# Mutations at the interface of a minibinder with a Bacteroidota histidine kinase

The surface covered by the binder, on a histidine kinase from Bacteroidota, comprised a largely hydrophobic helical face, acidic residues along its edge and a neighboring loop. The binder was a 77-residue protein with three helices. All structures and binding outcomes described here were computed, and none was tested experimentally.

Target sequence: MKCSILIVEDNFIIQMFLEEILLGCGEHTVKTANNAAKALQVLEDFKPHVILMDIGIGPGLDGIEVAEIIKEKYNIPIVFLTGNSDQATIVRAHKADPIHFIFKPIDECKLLTEFAVIEEKLVELSFM

Starting binder sequence: SSAALTARARRVLNRAAEEFREALRELRERGEASPEAIRRLQERFVRENEEYFEKLFSSPRRRKRYIERLLERLVSQ

Here is the predicted structure of the unmutated complex.
Amino acid sequence: MKCSILIVEDNFIIQMFLEEILLGCGEHTVKTANNAAKALQVLEDFKPHVILMDIGIGPGLDGIEVAEIIKEKYNIPIVFLTGNSDQATIVRAHKADPIHFIFKPIDECKLLTEFAVIEEKLVELSFM
Amino acid sequence: SSAALTARARRVLNRAAEEFREALRELRERGEASPEAIRRLQERFVRENEEYFEKLFSSPRRRKRYIERLLERLVSQ
């Protein structure tokens, strides 16, 4: 499947790792943002099929707050990338109505496996 | 596990990238950031971290592309 993907991640080693894997696994178009302002700027001209959103971006707004802002302006499915977050954070994340979670740590194999599941969900949404 | 090893490699590379940027900033402040000096710094960075790049990517092509893009990002920032 050919997807347009926005990755929102403030750590550039991780951001570029995710980007490289997804570019390599298909004919995907991948754009990146390291903070909320850049993510919103990218969305002005780029309409991704899915956003991979790290919850732990900062300082300032976290990834859940950014996802909520994006939902007010756009109808784009959100996938959260998260570590071992406390229960309150997970409950907050669910309120943003993401289509999927990917739990850290993330290696190449896990990302490819999880993204295959994400692709299936995106297909289901397009036929609903 | 592979995920744990990949996570460690990323943490080491984060520290190495910070050190690279500090070294590059110092060269620029002294007016010594010639293309040759930058290239030597880049070559050292890749050489010293080769095993960690190998842990992130089994594919030599993905590894090479990642390294090239990372070096560009480090110099432009």

On the target, F12, I13, I14, M16, F17 and I21 formed the hydrophobic face, E19 and E20 lay along the same helix, and P105, I106 and D107 made up the loop leading to E108. Each design was built on the best one so far, called the parent, and compared with it. Mutations always refer to the binder.

## The central contacts and helix 1

When L56F and Y66L were modeled together, the complex was strongly destabilized. In the parent, L56 in helix 2 rested on target F17, while Y66 in helix 3 lay against target M16, F17 and E20 and hydrogen-bonded to the backbone of target I13. Leucine cannot make that bond, but the variant could not be placed reliably on the target, and neither mutation could be blamed individually.

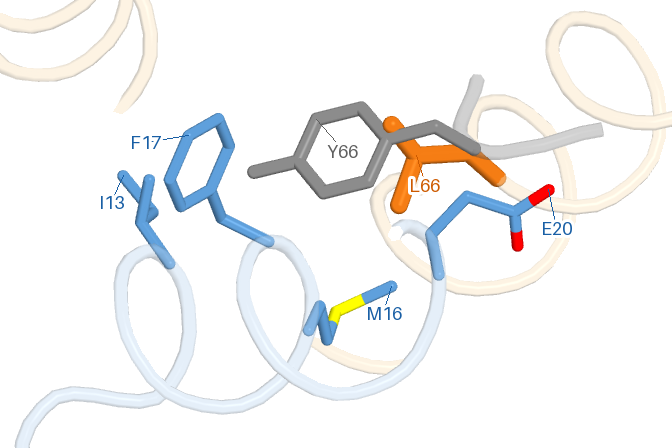
Close-up of Y66L with target I13, M16, F17 and E20, showing, as in the other close-ups, the old side chain in gray, the new one in orange and target residues in blue. Here and below, any dashes link polar atoms that lie close in one sampled model; the description keeps to bonds found in a majority of the models.

Predicted binding after Y66W was greatly reduced. Tryptophan still covered target M16, F17 and E20 and touched I13, but its hydrogen bond went to the backbone of M16 instead of I13. Binder R10 also lost contact with target I13. The site therefore seemed to depend on the shape and bonding geometry of tyrosine, which a larger aromatic ring did not reproduce.

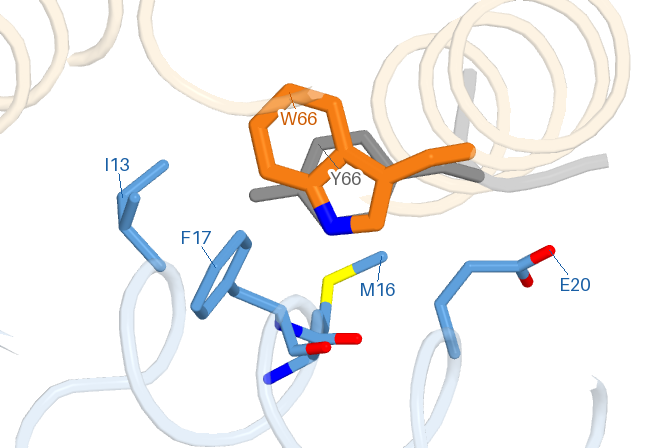
Close-up of Y66W with target I13, M16, F17 and E20.

Introduced together, R8E and R15E were roughly neutral for predicted binding, and the parent was kept. Neither helix 1 position engaged the target consistently before or after, which probably explained why reversing their charges mattered so little.

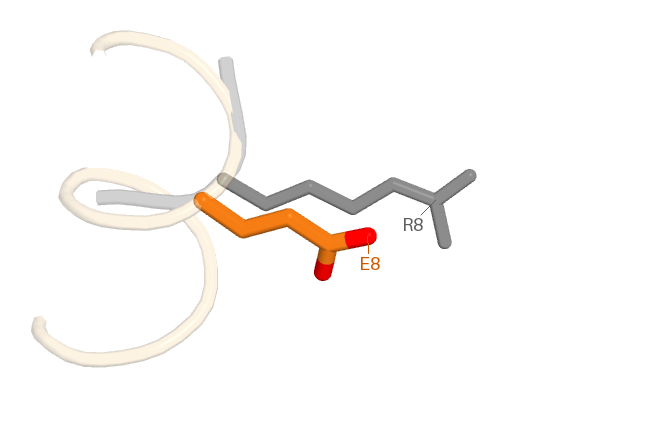
Close-up of R8E, with no target residue near enough to be drawn.

The predicted effect of T6V on binding was strongly positive, and this design became the parent. Threonine, early in helix 1, had touched target D107; valine reached P105 as well. Exchanging a hydroxyl for a methyl group plausibly suited the nonpolar proline ring. Elsewhere, binder L56 and S59 gained backbone hydrogen bonds with target E108, and binder A17 met target I13. Binder S2 and A3 lost their bonds to target D107, and binder R10 left target I13, so the gain may have involved a small shift of the whole binder.

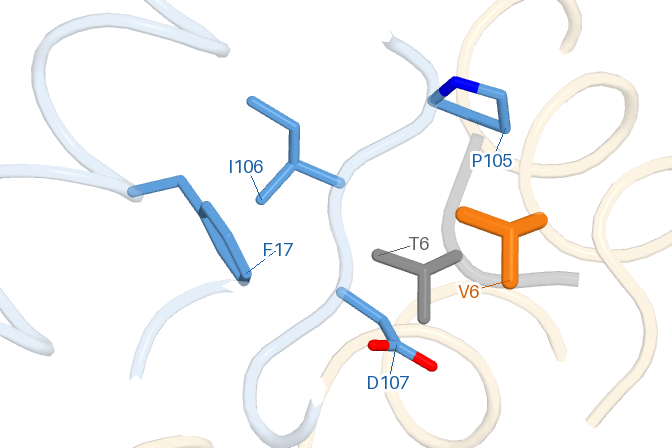
Close-up of T6V with target F17, P105, I106 and D107.

## The edges of the interface

The design combining R69Y and R73W fell far below the parent in predicted binding. In helix 3, R69 had formed salt bridges with target E19 and E20, and R73 had lain across target F12 and M16. The variant yielded no dependable binding mode. Removing positive charge beside the glutamates was a plausible cause, although the bulk of the new rings could also have contributed.

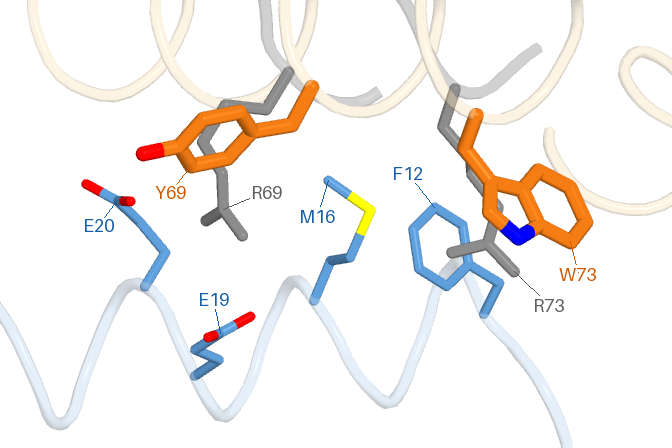
Close-up of R73W and R69Y with target F12, M16, E19 and E20.

Given K55M and F57Y, the variant was expected to fall far short of the parent. K55 in helix 2 had only grazed target D107, whereas F57 in the following loop sat against target F17 and I21. The pair removed a charge near an acidic residue and added a hydroxyl at a hydrophobic contact. The modeled placement was too uncertain to show which mattered.

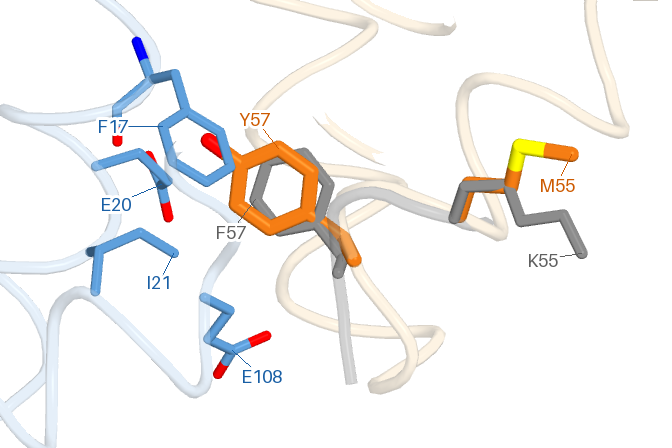
Close-up of F57Y and K55M with target F17, E20, I21 and E108, with the variant laid onto the parent's pose.

When A7P was modeled, the complex was severely destabilized. Proline touched target P105 as alanine had, but it lacks the amide hydrogen needed within a helix and may have distorted helix 1. Binder V6 lost target D107, binder A17 lost target I13, and the backbone bond between binder L56 and target E108 disappeared. New contacts from binder L13, F57 and L70 did not compensate.

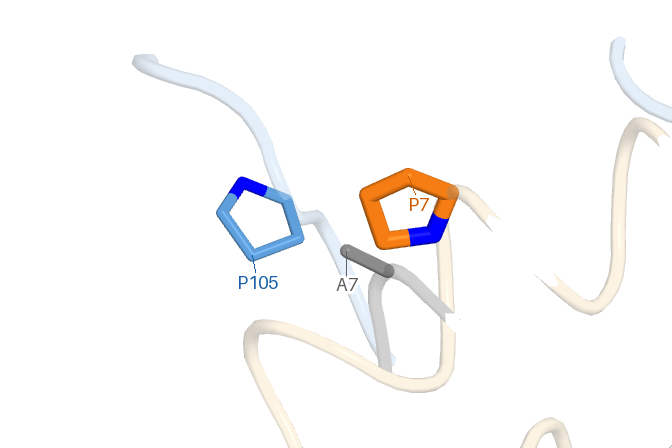
Close-up of A7P with target P105.

Predicted binding after Q77E was essentially unchanged, and the mutation was not retained. This C-terminal residue made no persistent contact as either glutamine or glutamate, so the added charge apparently lay outside the working interface.

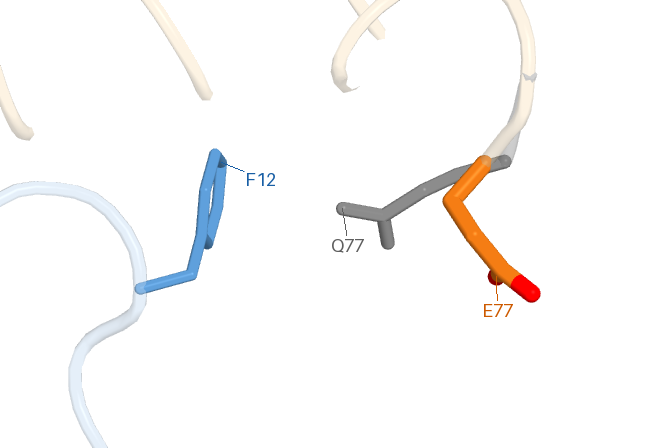
Close-up of Q77E with target F12.

Introduced into the parent, R73H was a setback for predicted binding. Histidine still met target F12 and M16, so the local contacts did not explain the result, although a short, mostly neutral ring may cover them less well than arginine. Farther away, some contacts formed, but binder V6 lost target P105 and binder L56 lost its backbone bond with target E108.

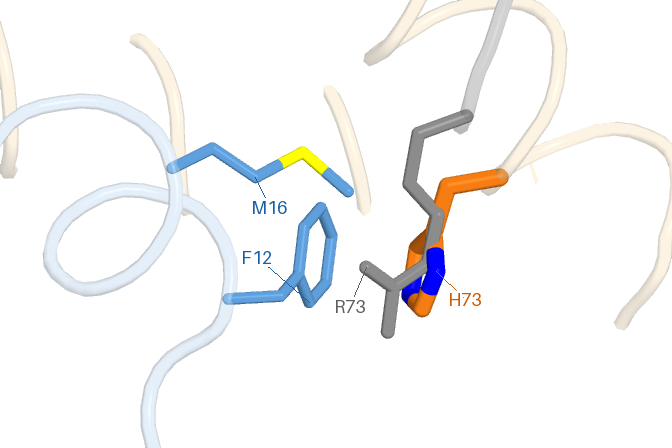
Close-up of R73H with target F12 and M16.

The computed effect of K55N on binding was negative. The shorter, uncharged asparagine gave up the marginal contact of lysine with target D107. Binder S2 and A3 regained their hydrogen bonds to that residue, while binder V6 and A7 left target P105 and binder R10 traded target F17 for I13. Lysine may have helped through attraction to the acidic loop, even with little direct contact.

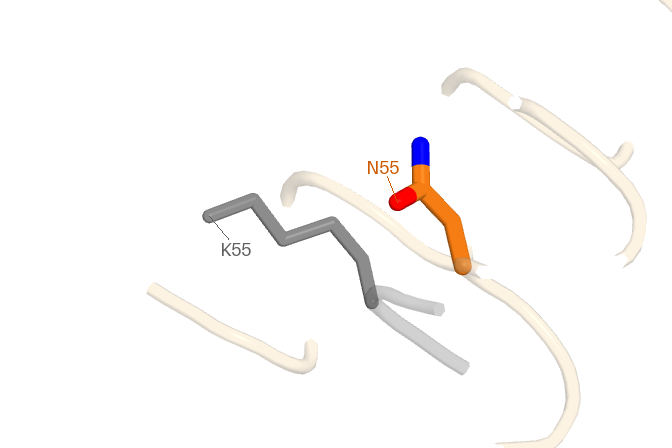
Close-up of K55N, with no target residue near enough to be drawn.

## Helix 1 and the loop after helix 2

With R10Y and S58T, predicted binding rose above that of the parent, and both mutations were carried forward. In helix 1, R10 had contacted target I14 and F17 and hydrogen-bonded to the I106 backbone. Tyrosine kept that bond and laid its ring against target I13 and I14, a reasonable match for these aliphatic side chains. In the loop, T58 retained the backbone bond of serine to target E108 and added a side-chain bond. Binder N14 and L70 gained contact with target I13 as binder A17 lost it. The benefit could not be assigned to either mutation alone.

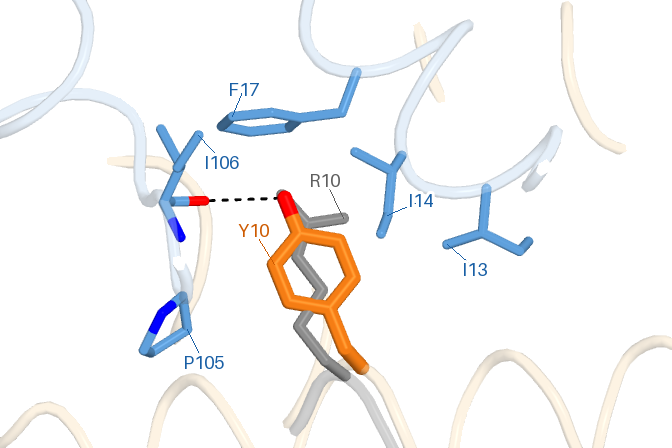
Close-up of R10Y with target I13, I14, F17, P105 and I106.

Given Y10F, the variant was expected to roughly equal the new parent, which was kept. Phenylalanine lost the hydrogen bond to the target I106 backbone but stayed on I13 and I14 and also reached F17. The hydroxyl thus appeared dispensable, perhaps because added hydrophobic contact offset its loss.

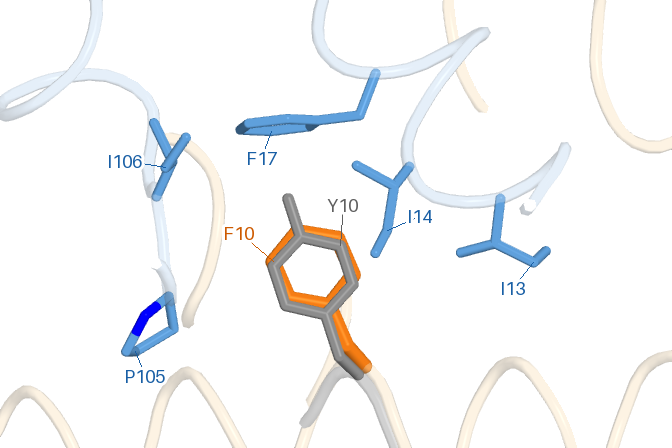
Close-up of Y10F with target I13, I14, F17, P105 and I106.

When Y10F and T58A were modeled together, the complex was about as stable as before, and neither was adopted. F10 again traded the bond to target I106 for contact with F17. A58 kept only the backbone bond to target E108, and binder R62 gained contact with target I21. Since Y10F alone had been neutral, the side-chain bond of T58 also seemed to contribute little.

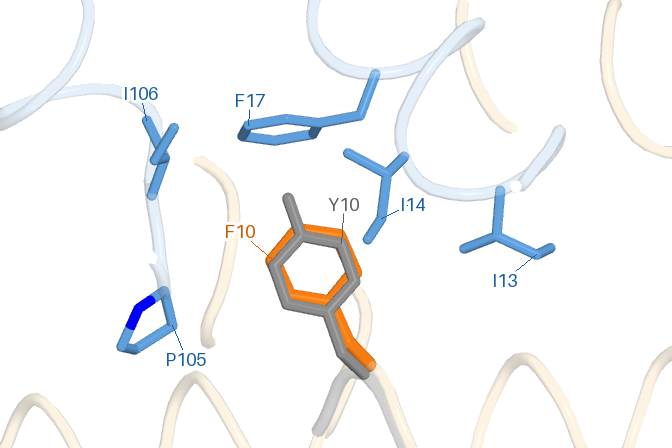
Close-up of Y10F with target I13, I14, F17, P105 and I106.

Predicted binding after A7Q was little changed, and alanine was retained. Glutamine contacted target P105 just as alanine did. The position evidently had room for a longer polar residue, supporting the inference that proline had been costly through its effect on the backbone.

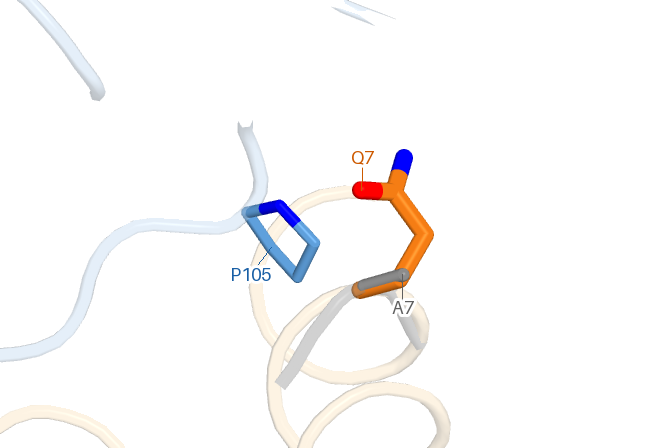
Close-up of A7Q with target P105.

Introduced together, Y10W and L56H were a major setback for predicted binding. W10 kept target I14 but lost I13 and the bond to the I106 backbone. H56 maintained the contact with target F17 and the backbone bond with E108, and also touched D107, which binder V6 no longer reached. Tryptophan may have been too large, or histidine too polar beside target F17; the design did not separate these possibilities.

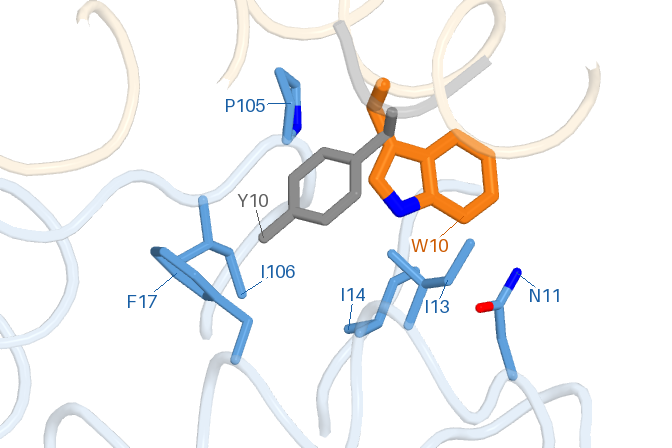
Close-up of Y10W with target N11, I13, I14, F17, P105 and I106.

The predicted effect of F57L on binding was about neutral, and the parent stood. Leucine covered target F17 and I21 as phenylalanine had, suggesting that this loop position needed a hydrophobic side chain but not necessarily an aromatic one.

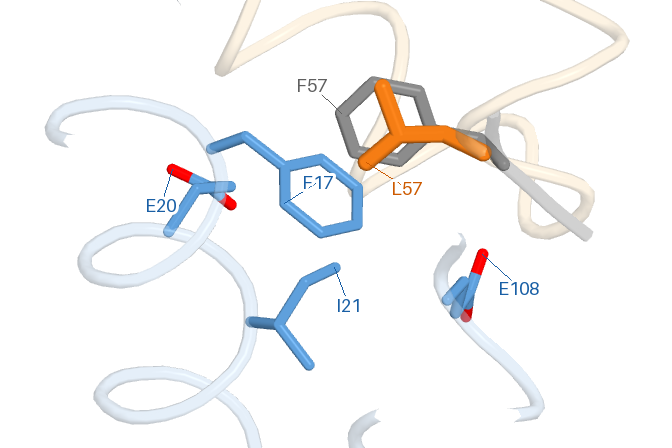
Close-up of F57L with target F17, E20, I21 and E108.

## The hydrophobic contacts of helices 2 and 3

Modeling placed the design with Y66E and L70Y far below the parent. E66 only brushed target F12, having lost the bond of tyrosine to the target I13 backbone and its contacts with M16, F17 and E20. Y70 kept target F12 but lost I13, and binder V6, R21 and L56 also lost interactions. Glutamate seemed poorly suited to a hydrophobic site beside target E20, although its effect was not isolated from that of L70Y.

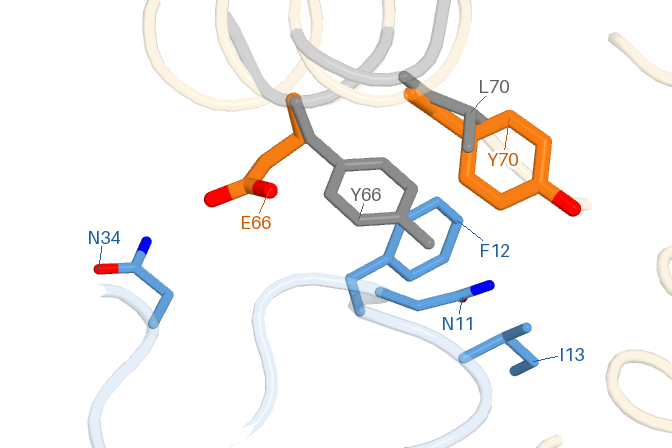
Close-up of Y66E and L70Y with target N11, F12, I13 and N34, with the parent laid onto the variant's pose.

Given L56F alone, the variant was expected to fall short of the parent. Phenylalanine preserved the contact with target F17 and the backbone bond with E108, and binder Y10 gained target P105. These contacts did not account for the decline, though the rigid ring may have fitted less comfortably than leucine.

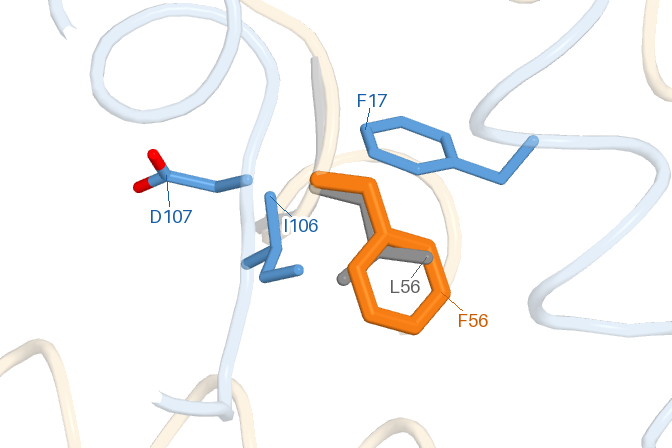
Close-up of L56F with target F17, I106 and D107.

When L70E was modeled, the complex was destabilized. Leucine in helix 3 had nestled against target F12 and I13, whereas glutamate only skimmed I13 and M16. Binder R21 and L74 also lost target F12, although binder L13 gained target I13. A carboxylate on this nonpolar patch probably loosened the surrounding contacts.

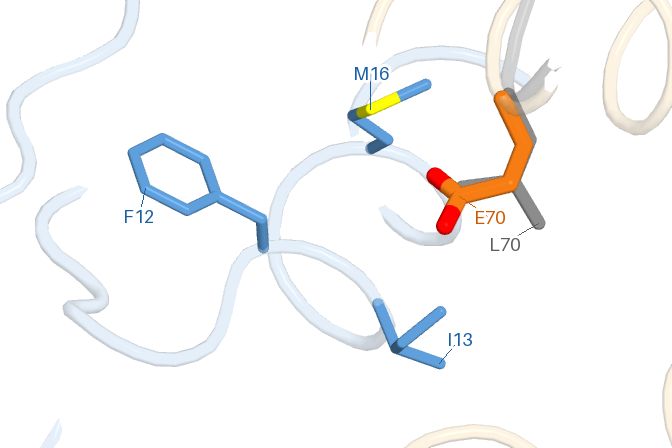
Close-up of L70E with target F12, I13 and M16.

## The interface as a whole

The best design carried T6V, R10Y and S58T. Its interface was modeled with confidence, and it was predicted to bind far better than the starting binder.

Final binder sequence: SSAALVARAYRVLNRAAEEFREALRELRERGEASPEAIRRLQERFVRENEEYFEKLFTSPRRRKRYIERLLERLVSQ

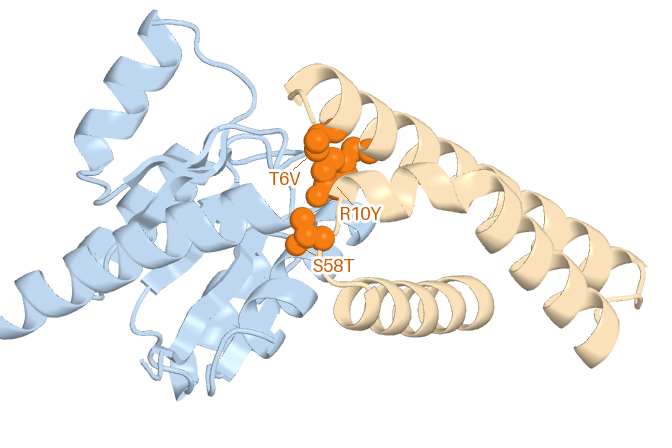
The whole final complex, with the target in pale blue, the binder in pale orange and the side chains that differed from the start as orange spheres.

The predictions favored close nonpolar coverage of the target's helical face and loop. On the binder, this meant valine at position 6 against target P105, tyrosine or phenylalanine at 10 over target I13 and I14, leucine at 56 on target F17, phenylalanine or leucine at 57 over target F17 and I21, and leucine at 70 on target F12 and I13. At the center, binder Y66 combined broad contact with a bond to the target I13 backbone, and every design that replaced it fared much worse.

Around this core, the favored designs paired binder R62, R65 and R69 with the target's glutamates, kept binder K55 and R73, and bonded the backbone of binder residues 56, 58 and 59 to target E108. Binder positions 8, 15 and 77 accepted glutamate, and the hydroxyls at 10 and 58 appeared optional. The predictions argued against proline at binder position 7, larger rings at 56 or 66, acidic side chains on the hydrophobic face, and replacing the basic residues at 55 or 73 with shorter, neutral ones.